# Reading a Binder for ScpB, Residue by Residue

The target is the SMC-Scp complex subunit ScpB from Mesoaciditogaceae.

Target sequence: MKMEIVAEIEALLMASHGLALSELINITQQKRSEVLEILDYLEEEYDKEFHGIELKNVAEKYSFFTKASYIDSVSKIKKRSINAITSSQMEILAIIAFNQPITLKEIEKFRGSASLNQTKELVSMGLIRRRRDKSKKGNPYVYVTTENFLKAVGISDISSLKEENIFENSEIPENVRGSIETES

Starting binder: ERTAFDLLEENERFDPDDREVLREALLEQIRRSGAKTREDIRLVTATFRFGVALYRRFYELLFRV

Backbone model:
């Protein structure tokens, strides 16, 4: 493994918002196997705790990311409007994506709070849209996710995300689990 | 106005391996929703699990250098 090519790849990843493997091969003029070996080396190096950044492959591109444990510090200097979704917007987006088509009243029931303004913001971002639902009495407005949502998340459809196992049933709080099993 | 995801963020950032934070956040979501029946609690829990997965995806993109 040539250390000058390691340094070149590191610099390229820092100077970009992500590079595909083919781009790294073309720029460095190295074999695919050699570039992959260097990327594995860099991933292991930046996985060490004394680094505040990490190397990941997301949507077929290698990029440097700040580690999640430093989000408080990083958030203080990041612009709020660039690719940022607030915690309230994220909650509403998750409710819509999982339960769509869904009305504003149903969203507000989930959250226990007013949600109109945040829902409008998500529409303006192009992540959700509103339509009439003629299958329900009164033809209420309902919200659904858009193709831009799928692109932003990096998935072809929502069902693939619904099947991810984030935590097992044993990780659900016992008092909640007992309520499900013991109460009607 | 405090969401279940506010609790995750306040608690040293969204750590996918921190079961106590996830449990607390789920309990808060259930309390705020007012879910009481088995079916309502199951729906809120499923929605919360999906939201965690979605949150992880967006947070990876947010932290890109």
């Amino acid at each position: 493994m040539k250390m000058e090519i390691v340094a070149e790849i590191e610099a390229l990843l820092m100077a970009s918002h992500g590079l595909a493997l083919s781009e790294l091969i073309n720029i460095t003029q190295q074999k695919r196997s050699e570039v992959l070996e260097i990327l594995d080396y860099l991933e292991e190096e930046y996985d060490k705790e004394f680094h505040g950044i990490e190397l990941k492959n997301v949507a077929e591109k290698y990029s440097f990311f700040t580690k999640a444990s430093y989000i408080d510090s990083v958030s203080k200097i990041k612009k709020r409007s660039i690719n940022a979704i607030t915690s309230s917007q994220m909650e509403i987006l998750a409710i819509i994506a999982f339960n769509q088509p869904i009305t504003l009243k149903e969203i507000e029931k989930f959250r226990g709070s007013a949600s109109l303004n945040q829902t409008k913001e998500l529409v303006s971002m192009g992540l959700i849209r509103r339509r009439r639902d003629k299958s329900k009495k009164g033809n209420p407005y309902v919200y659904v996710t858009t193709e831009n949502f799928l692109k932003a998340v990096g998935i072809s459809d929502i069902s693939s995300l619904k099947e991810e196992n984030i935590f097992e049933n044993s990780e659900i709080p016992e008092n909640v689990r007992g309520s499900i099993e013991t109460e009607s | 106005e405090r969401t279940a995801f506010d609790l995750l963020e306040e608690n040293e950032r969204f750590d996918p391996d921190d079961r106590e934070v996830l449990r607390e956040a789920l309990l808060e979501q259930i309390r705020r929703s007012g879910a009481k029946t088995r079916e309502d609690i199951r729906l809120v829990t499923a929605t919360f699990r999906f939201g965690v997965a979605l949150y992880r995806r967006f947070y990876e993109l947010l932290f890109r250098v």

Every verdict on binding here is a prediction drawn from a modelled interface, and the structures are computed too; nothing has been measured.

## Helix 2 and the far end of helix 3

True or false: Arg32 to Thr, made together with Glu60 to Gln, makes this a weaker predicted binder of the target? In the starting design, the binder's Arg32 forms a salt bridge with the target's Glu91, packs on Arg111 and hydrogen-bonds to that residue's backbone and to Ser113. The binder's Glu60 only grazes Val58 and Phe65.

True, and by a wide margin: the prediction is far weaker. The model finds no pose it can trust, so there are no new contacts to read. Thr is short and uncharged, so it cannot keep the salt bridge with Glu91. That is a likely part of the loss, though the two mutations came together and the blame can't be divided. The starting design stays the current lead.

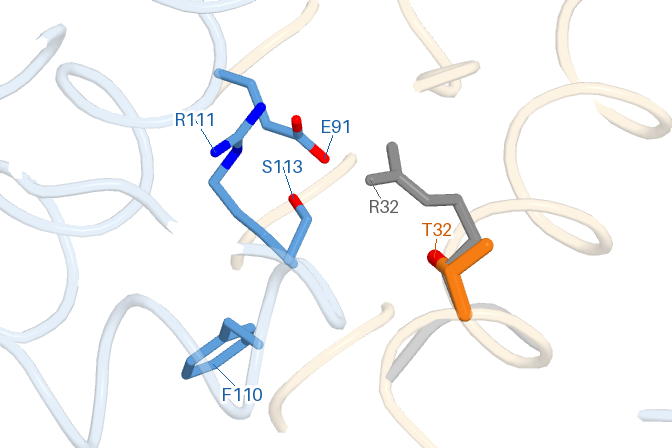
Arg32 to Thr, laid onto the earlier design's pose, with the old side chain in gray, the new one in orange and the target's Glu91, Phe110, Arg111 and Ser113 in blue. These views use one predicted model apiece and draw its polar contacts as dashes; the text counts only contacts that most of the models share.

Would Leu27 to Arg plus Phe58 to Tyr hurt how the binder sticks to the target? Leu27, on helix 2, packs on the target's Pro173. Phe58, on helix 3, sits among Ile85, Met90, Leu93, Phe149 and Val153.

No, the pair is predicted to help, and it becomes the current lead. Arg27 now only brushes the target's Asn175 and Val176. Tyr58 keeps Ile85, Met90 and Val153, gives up Leu93 and Phe149, and gains a side-chain hydrogen bond to the backbone of Ile85. Tyr keeps an aromatic ring while adding a polar group, which probably suits this spot, but the credit belongs to the pair.

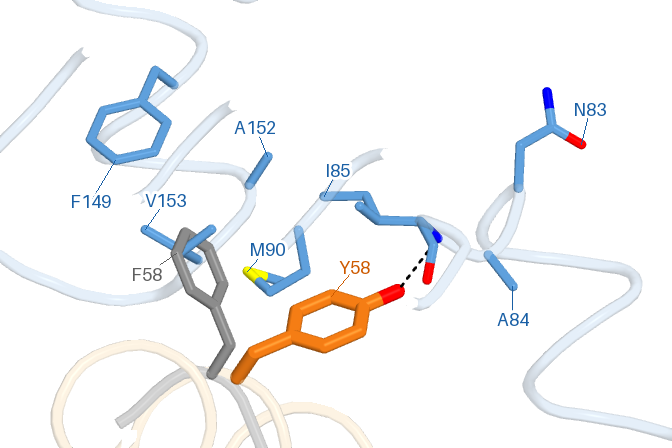
Phe58 to Tyr, with the target's Ile85, Met90, Phe149 and Val153 among the residues drawn.

## Around the target's Phe167 and Ser87

For binding to the target, is Arg49 to Lys an upgrade or a downgrade? In the current lead this helix 3 residue packs on the target's Asn169.

Neither; the model calls it a sideways move, and Arg49 stays. Lys49 packs on the target's Phe167 and Ile172 instead. Both side chains are long and positively charged, which may be why the swap matters so little.

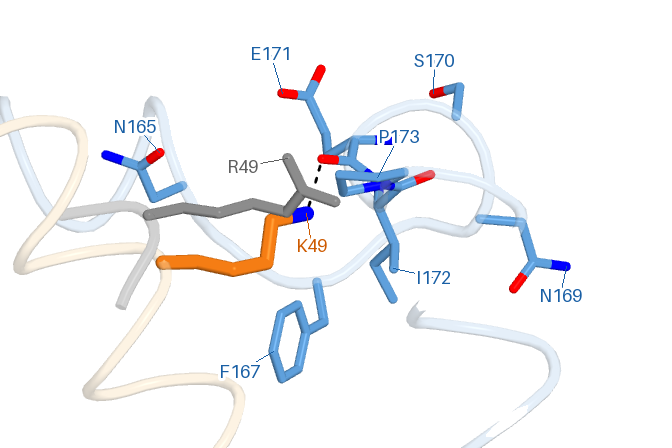
Arg49 to Lys, with the target's Phe167, Asn169 and Ile172 among the residues drawn.

Does Phe5 to Tyr bring about stronger predicted binding than the current lead? Phe5, on helix 1, packs on the target's Ser87, Met90 and Glu91.

Yes, stronger binding is predicted, and Tyr5 is carried forward. It keeps all those neighbours and adds Ala94. The target offers a mixed surface here, greasy at Met90 and polar at Ser87 and Glu91, and an aromatic ring with a hydroxyl plausibly fits both halves. Elsewhere, the binder's Arg49 gains a side-chain hydrogen bond to the backbone of Phe167, while Arg32 stops packing on Arg111.

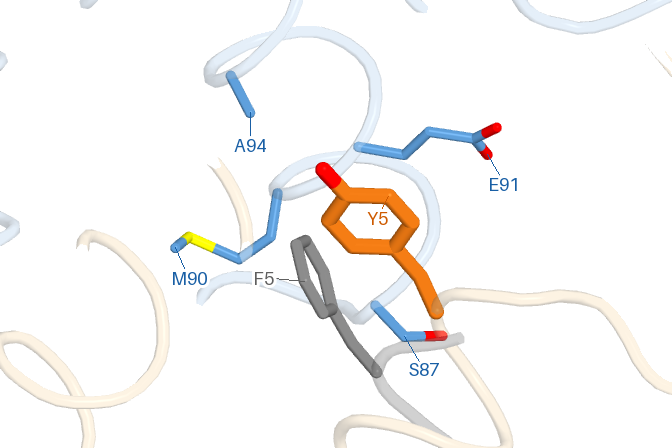
Phe5 to Tyr, with the target's Ser87, Met90, Glu91 and Ala94.

## The rim: positions 60 and 36

True or false: Glu60 to Arg makes a weaker predicted binder of the target? Glu60 sits near the end of helix 3 and packs on the target's Phe65.

True, it is predicted to be weaker, so Glu60 remains. That may surprise you, because Arg60 still packs on Phe65 and adds a salt bridge with the target's Glu54. But the whole pose shifts. The binder's Tyr5 loses Ala94, Arg19 and Arg23 stop packing on Glu171, and Arg32 comes close to the like-charged Arg111. The local gain may simply not pay for those changes.

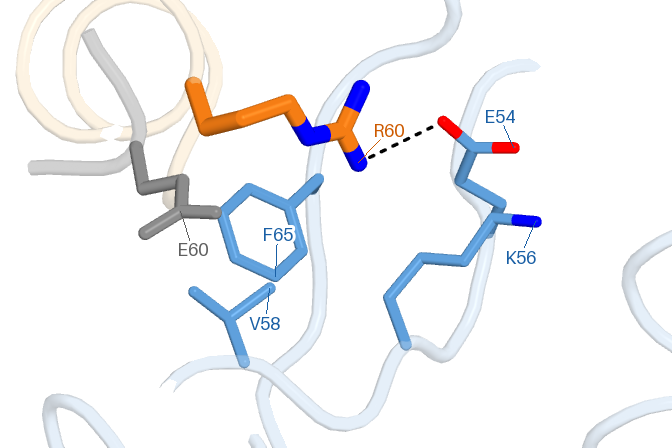
Glu60 to Arg, with the target's Glu54, Lys56, Val58 and Phe65.

Would Lys36 to Arg hurt how this binder sticks to the target? Lys36 lies in the loop before helix 3 and has no steady contact with the target.

No, likely no real effect, and the current lead keeps Lys36. Arg36 merely grazes the target's Ile180. The charge is unchanged and the position hardly meets the target, so a flat prediction is what you might expect.

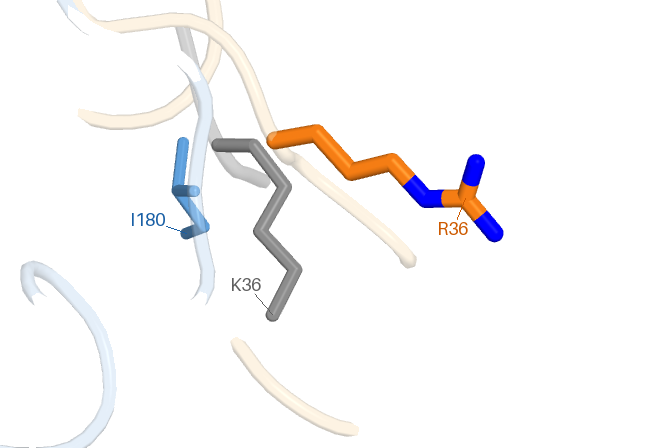
Lys36 to Arg, with the target's Ile180.

## Where helices 2 and 3 lie close to the target

For binding to the target, is Gly51 to Leu an upgrade or a downgrade? Gly51, in the middle of helix 3, lightly touches the target's Ala94.

A downgrade, says the prediction, and Gly51 stays. Leu51 does pack on Met90 and Ala94, yet the binder's Tyr5 loses its packing on Glu91 and Ala94, and Ile30 loses Val176. Leu is much larger than Gly, and its bulk may crowd out contacts that were already working.

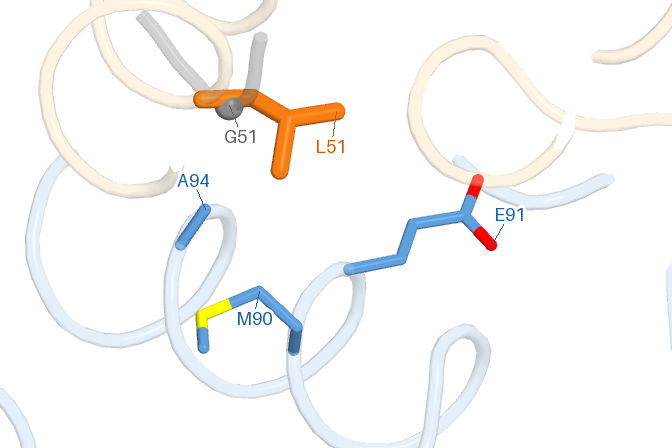
Gly51 to Leu, with the target's Met90, Glu91 and Ala94.

Does Ser33 to Pro bring about stronger predicted binding than the current lead? Ser33 is on helix 2, packed on the target's Phe110.

No, predicted binding weakens drastically, and the mutation is dropped. The model loses its confident pose, so no contacts can be compared. Proline tends to disrupt helices, and this residue sits in one; that is the likeliest reason.

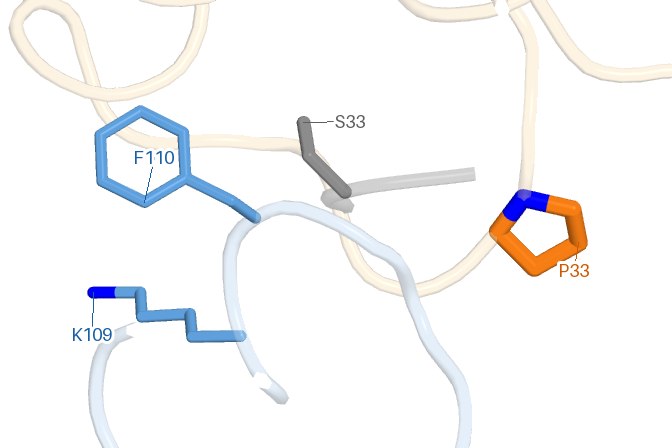
Ser33 to Pro, laid onto the earlier design's pose, with the target's Lys109 and Phe110.

True or false: Ser33 to Glu, at the same position, gives a weaker predicted binder? Remember that Ser33 packs on Phe110, and that the target's positively charged Lys109 is next door.

True, it is predicted to be weaker, and Ser33 stays. Glu33 keeps Phe110 and even forms a salt bridge with Lys109. Elsewhere, the binder's Leu26 loses Pro173 and Arg49 loses its hydrogen bond to Asn169. The contacts at position 33 look better, so they don't explain the result.

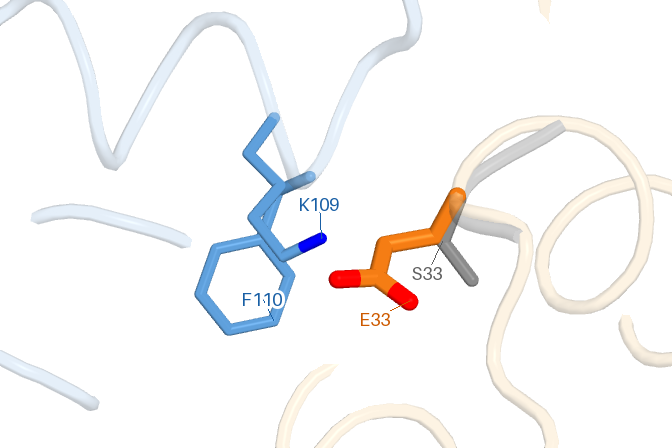
Ser33 to Glu, with the old binder laid onto the new pose and the target's Lys109 and Phe110.

Would Ala53 to Asn hurt how the binder sticks to the target? Ala53, on helix 3, packs on the target's Leu161 and Ile166.

Yes, it's predicted to hurt, so Ala53 is retained. Asn53 still packs on both residues, and its side chain hydrogen-bonds to the backbone of Leu161 and Glu164. Meanwhile the binder's Tyr5 loses Ala94, Leu26 loses Phe167, and Arg49 loses its hydrogen bond to the backbone of Phe167. Asn is larger and more polar than Ala, which may suit this greasy patch less well.

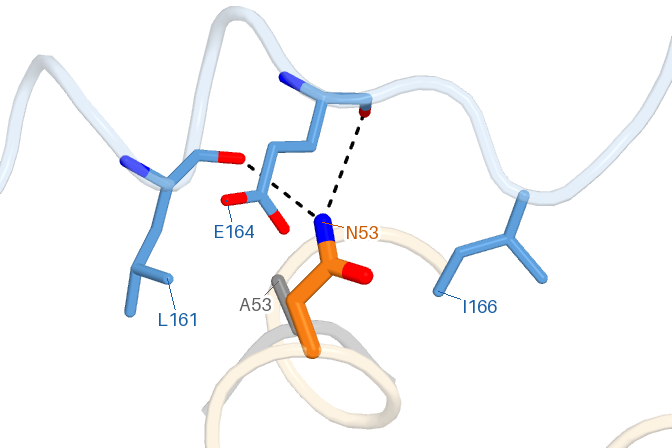
Ala53 to Asn, with the target's Leu161, Glu164 and Ile166.

## Helix 3 beside Leu161, Phe167 and Val153

For binding to the target, is Arg57 to Lys an upgrade or a downgrade? Arg57 packs on the target's Ile155 and Leu161 and forms a salt bridge with Glu164.

Neither; predicted binding barely moves, and Arg57 stays. Lys57 keeps the packing but loses the salt bridge. Keeping a long, positively charged side chain may be enough here.

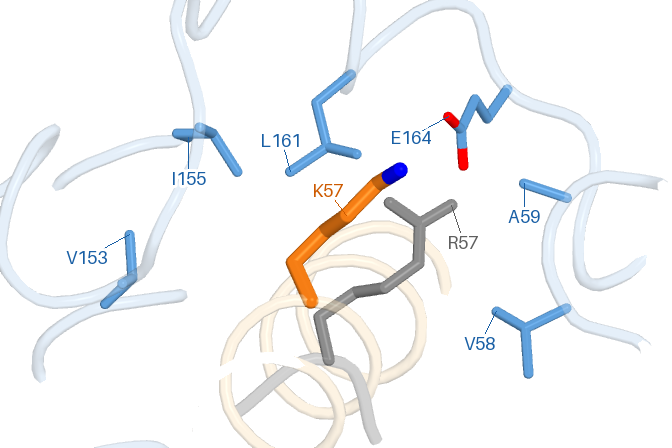
Arg57 to Lys, with the target's Ile155, Leu161 and Glu164 among the residues drawn.

Does Phe48 to Leu bring about stronger predicted binding than the current lead? Phe48 packs on the target's Phe167.

No; predicted binding matches the current lead, which is left unchanged. Leu48 has no steady contact with the target, but the binder's Arg42, Thr45 and Ala46 now pack on Phe167. Those neighbours may cover for the smaller side chain.

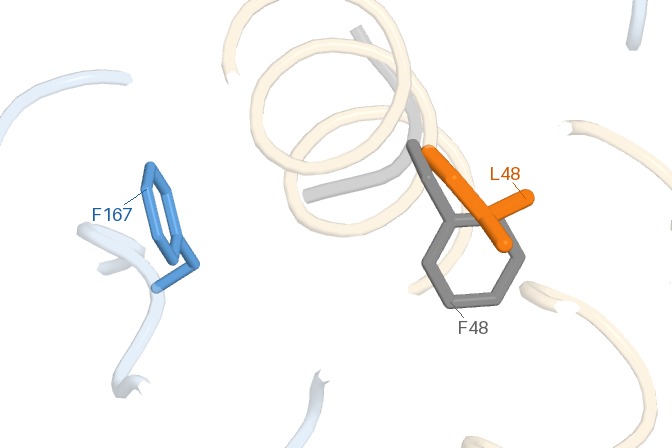
Phe48 to Leu, with the target's Phe167.

True or false: Leu43 to Ala together with Leu61 to Lys makes a weaker predicted binder of the target? Leu43 packs on the target's Phe110, and Leu61 on Val153.

False; predicted binding barely shifts, and both leucines remain. Ala43 still packs on Phe110. Lys61 gives up Val153 but gains a side-chain hydrogen bond to the backbone of Ala152, a trade that may balance out. Be careful, though: a tie for the pair doesn't show that each mutation is neutral alone.

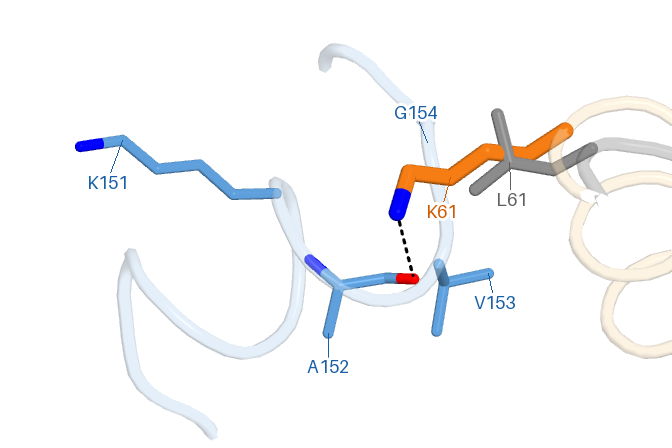
Leu61 to Lys, with the target's Lys151, Ala152, Val153 and Gly154.

## Facing Met90, Phe98 and Ile71

Would Tyr55 to Met hurt how this binder sticks to the target? Tyr55 is on helix 3, packed on the target's Met90.

No, it should help, by the model's reckoning, and Met55 joins the current lead. It still packs on Met90, so the local contact looks much the same. A flexible, nonpolar side chain may simply suit a nonpolar neighbour better. The binder's Arg13 also now packs on Ile71, while Phe48 lets go of Phe167.

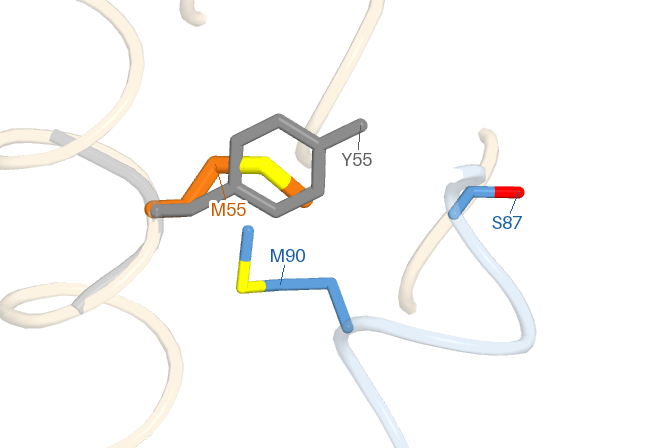
Tyr55 to Met, with the target's Ser87 and Met90.

For binding to the target, is Thr37 to Phe with Thr47 to Met an upgrade or a downgrade? Thr37, in a loop, has no steady contact with the target. Thr47, on helix 3, packs on the target's Ile95, Phe98 and Phe110 and hydrogen-bonds to Asn99.

A downgrade, and a severe one in the prediction; neither mutation is kept. No trustworthy pose emerges. Met lacks the hydroxyl of Thr, so losing the bond to Asn99 may contribute, but Phe37 could be at fault as well.

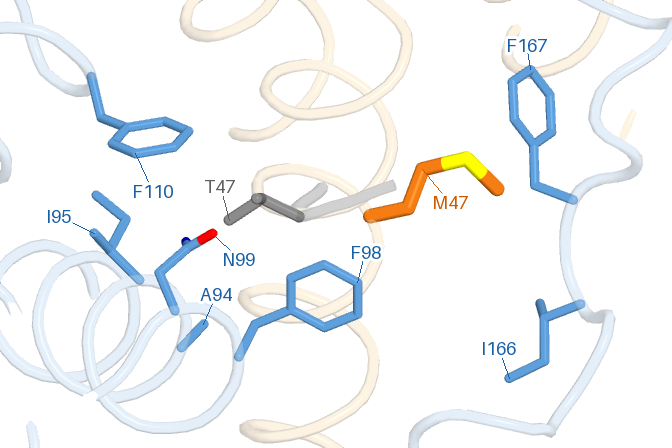
Thr47 to Met, laid onto the earlier design's pose, with the target's Ile95, Phe98, Asn99 and Phe110 among the residues drawn.

Does Arg13 to Tyr bring about stronger predicted binding than the current lead? Arg13, on helix 1, packs on the target's Ile71.

No, binding is predicted to weaken, and Arg13 is kept. Tyr13 packs on Ala68 instead. One contact replaces another, which leaves the drop largely unexplained.

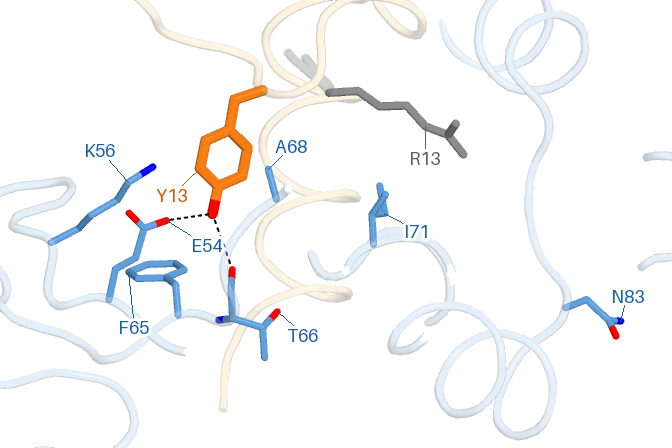
Arg13 to Tyr, with the target's Ala68 and Ile71 among the residues drawn.

True or false: Ser33 to Gln plus Thr47 to Arg makes a weaker predicted binder of the target? You have met both positions: Ser33 rests on Phe110, while Thr47 touches Ile95, Phe98 and Phe110 and bonds to Asn99.

True, and far weaker by prediction, so both original residues stay. Gln33 keeps Phe110 and adds a side-chain hydrogen bond to its backbone. Arg47 keeps Phe98 and Phe110 but loses Ile95 and Asn99. A large, charged side chain probably fits poorly among those nonpolar residues, though the two mutations can't be separated.

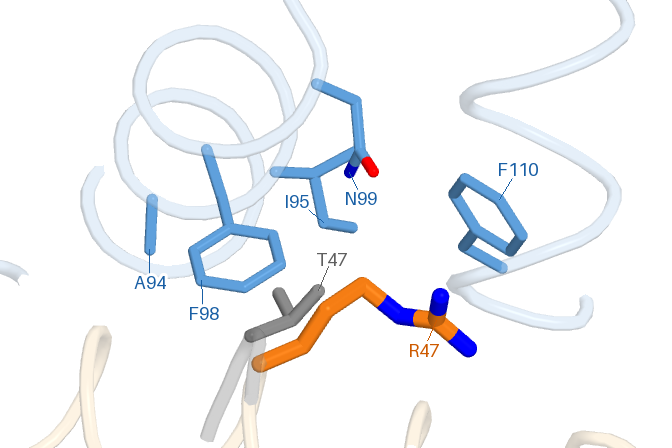
Thr47 to Arg, with the target's Ala94, Ile95, Phe98, Asn99 and Phe110.

Would Ala53 to Tyr hurt how the binder sticks to the target? In the current lead, Ala53 packs on the target's Leu161.

Yes, it's predicted to hurt, and Ala53 stays. Tyr53 packs on Leu161 and adds Ile155, but the binder's Phe50 loses Ala94, Leu54 loses Met90 and Arg57 loses Leu161. The extra bulk may disturb its neighbours.

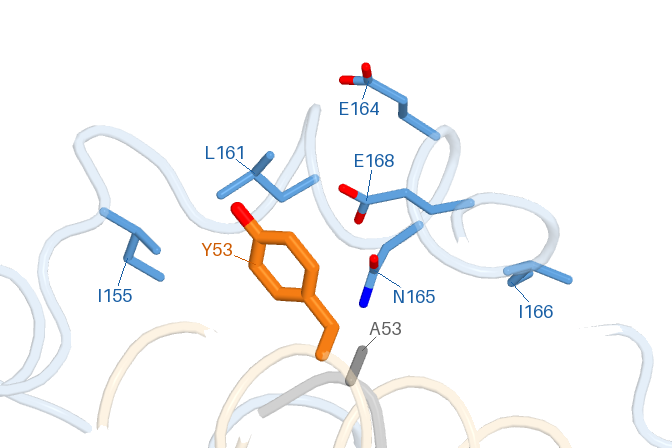
Ala53 to Tyr, with the target's Ile155, Leu161 and Glu164 among the residues drawn.

## What this target wants from a binder

The best design is the one that carries Tyr5, Arg27, Met55 and Tyr58, and it is predicted to bind far better than the start.

Final binder: ERTAYDLLEENERFDPDDREVLREALREQIRRSGAKTREDIRLVTATFRFGVALMRRYYELLFRV

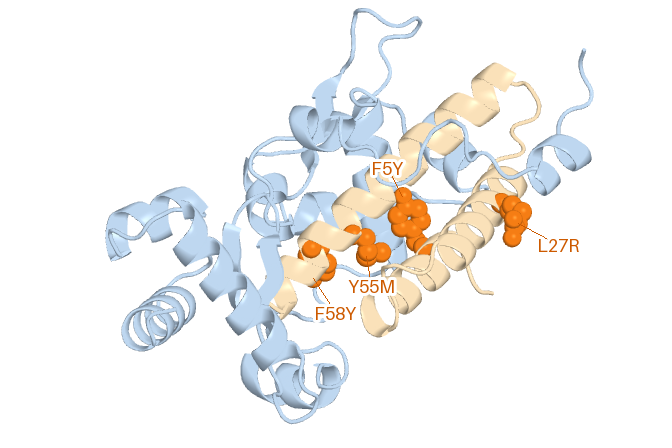
The whole final complex, target in pale blue and binder in pale orange, with the side chains that differ from the start as orange spheres.

The predictions favor a helix 3 that lays nonpolar side chains along the target's groove: Phe50 among Ala94, Phe98 and Leu161, Leu54 on Met90 and Val153, and Met55 on Met90. At the edges of that groove they favor aromatic rings with a hydroxyl. Tyr5 meets Ser87, Met90 and Glu91, and Tyr58 reaches the backbone of Ile85, though Tyr58 was only tested alongside Arg27.

Small residues deserve respect. Ala53 does better than Asn or Tyr, and Gly51 better than Leu. Ser33 is best left alone: Pro and Glu each do worse there, and Gln fails in company. Thr47 looks valuable beside Asn99, but both of its replacements came with a partner, so hold that lesson loosely. The same goes for Arg32 facing Glu91.

Elsewhere there is latitude. Positions 36, 49 and 57 accept either Arg or Lys, and position 48 takes Phe or Leu. Above all, don't judge a mutation by its new contacts alone: Glu33, Asn53 and Arg60 all gain polar contacts with the target, and all are predicted to bind less well.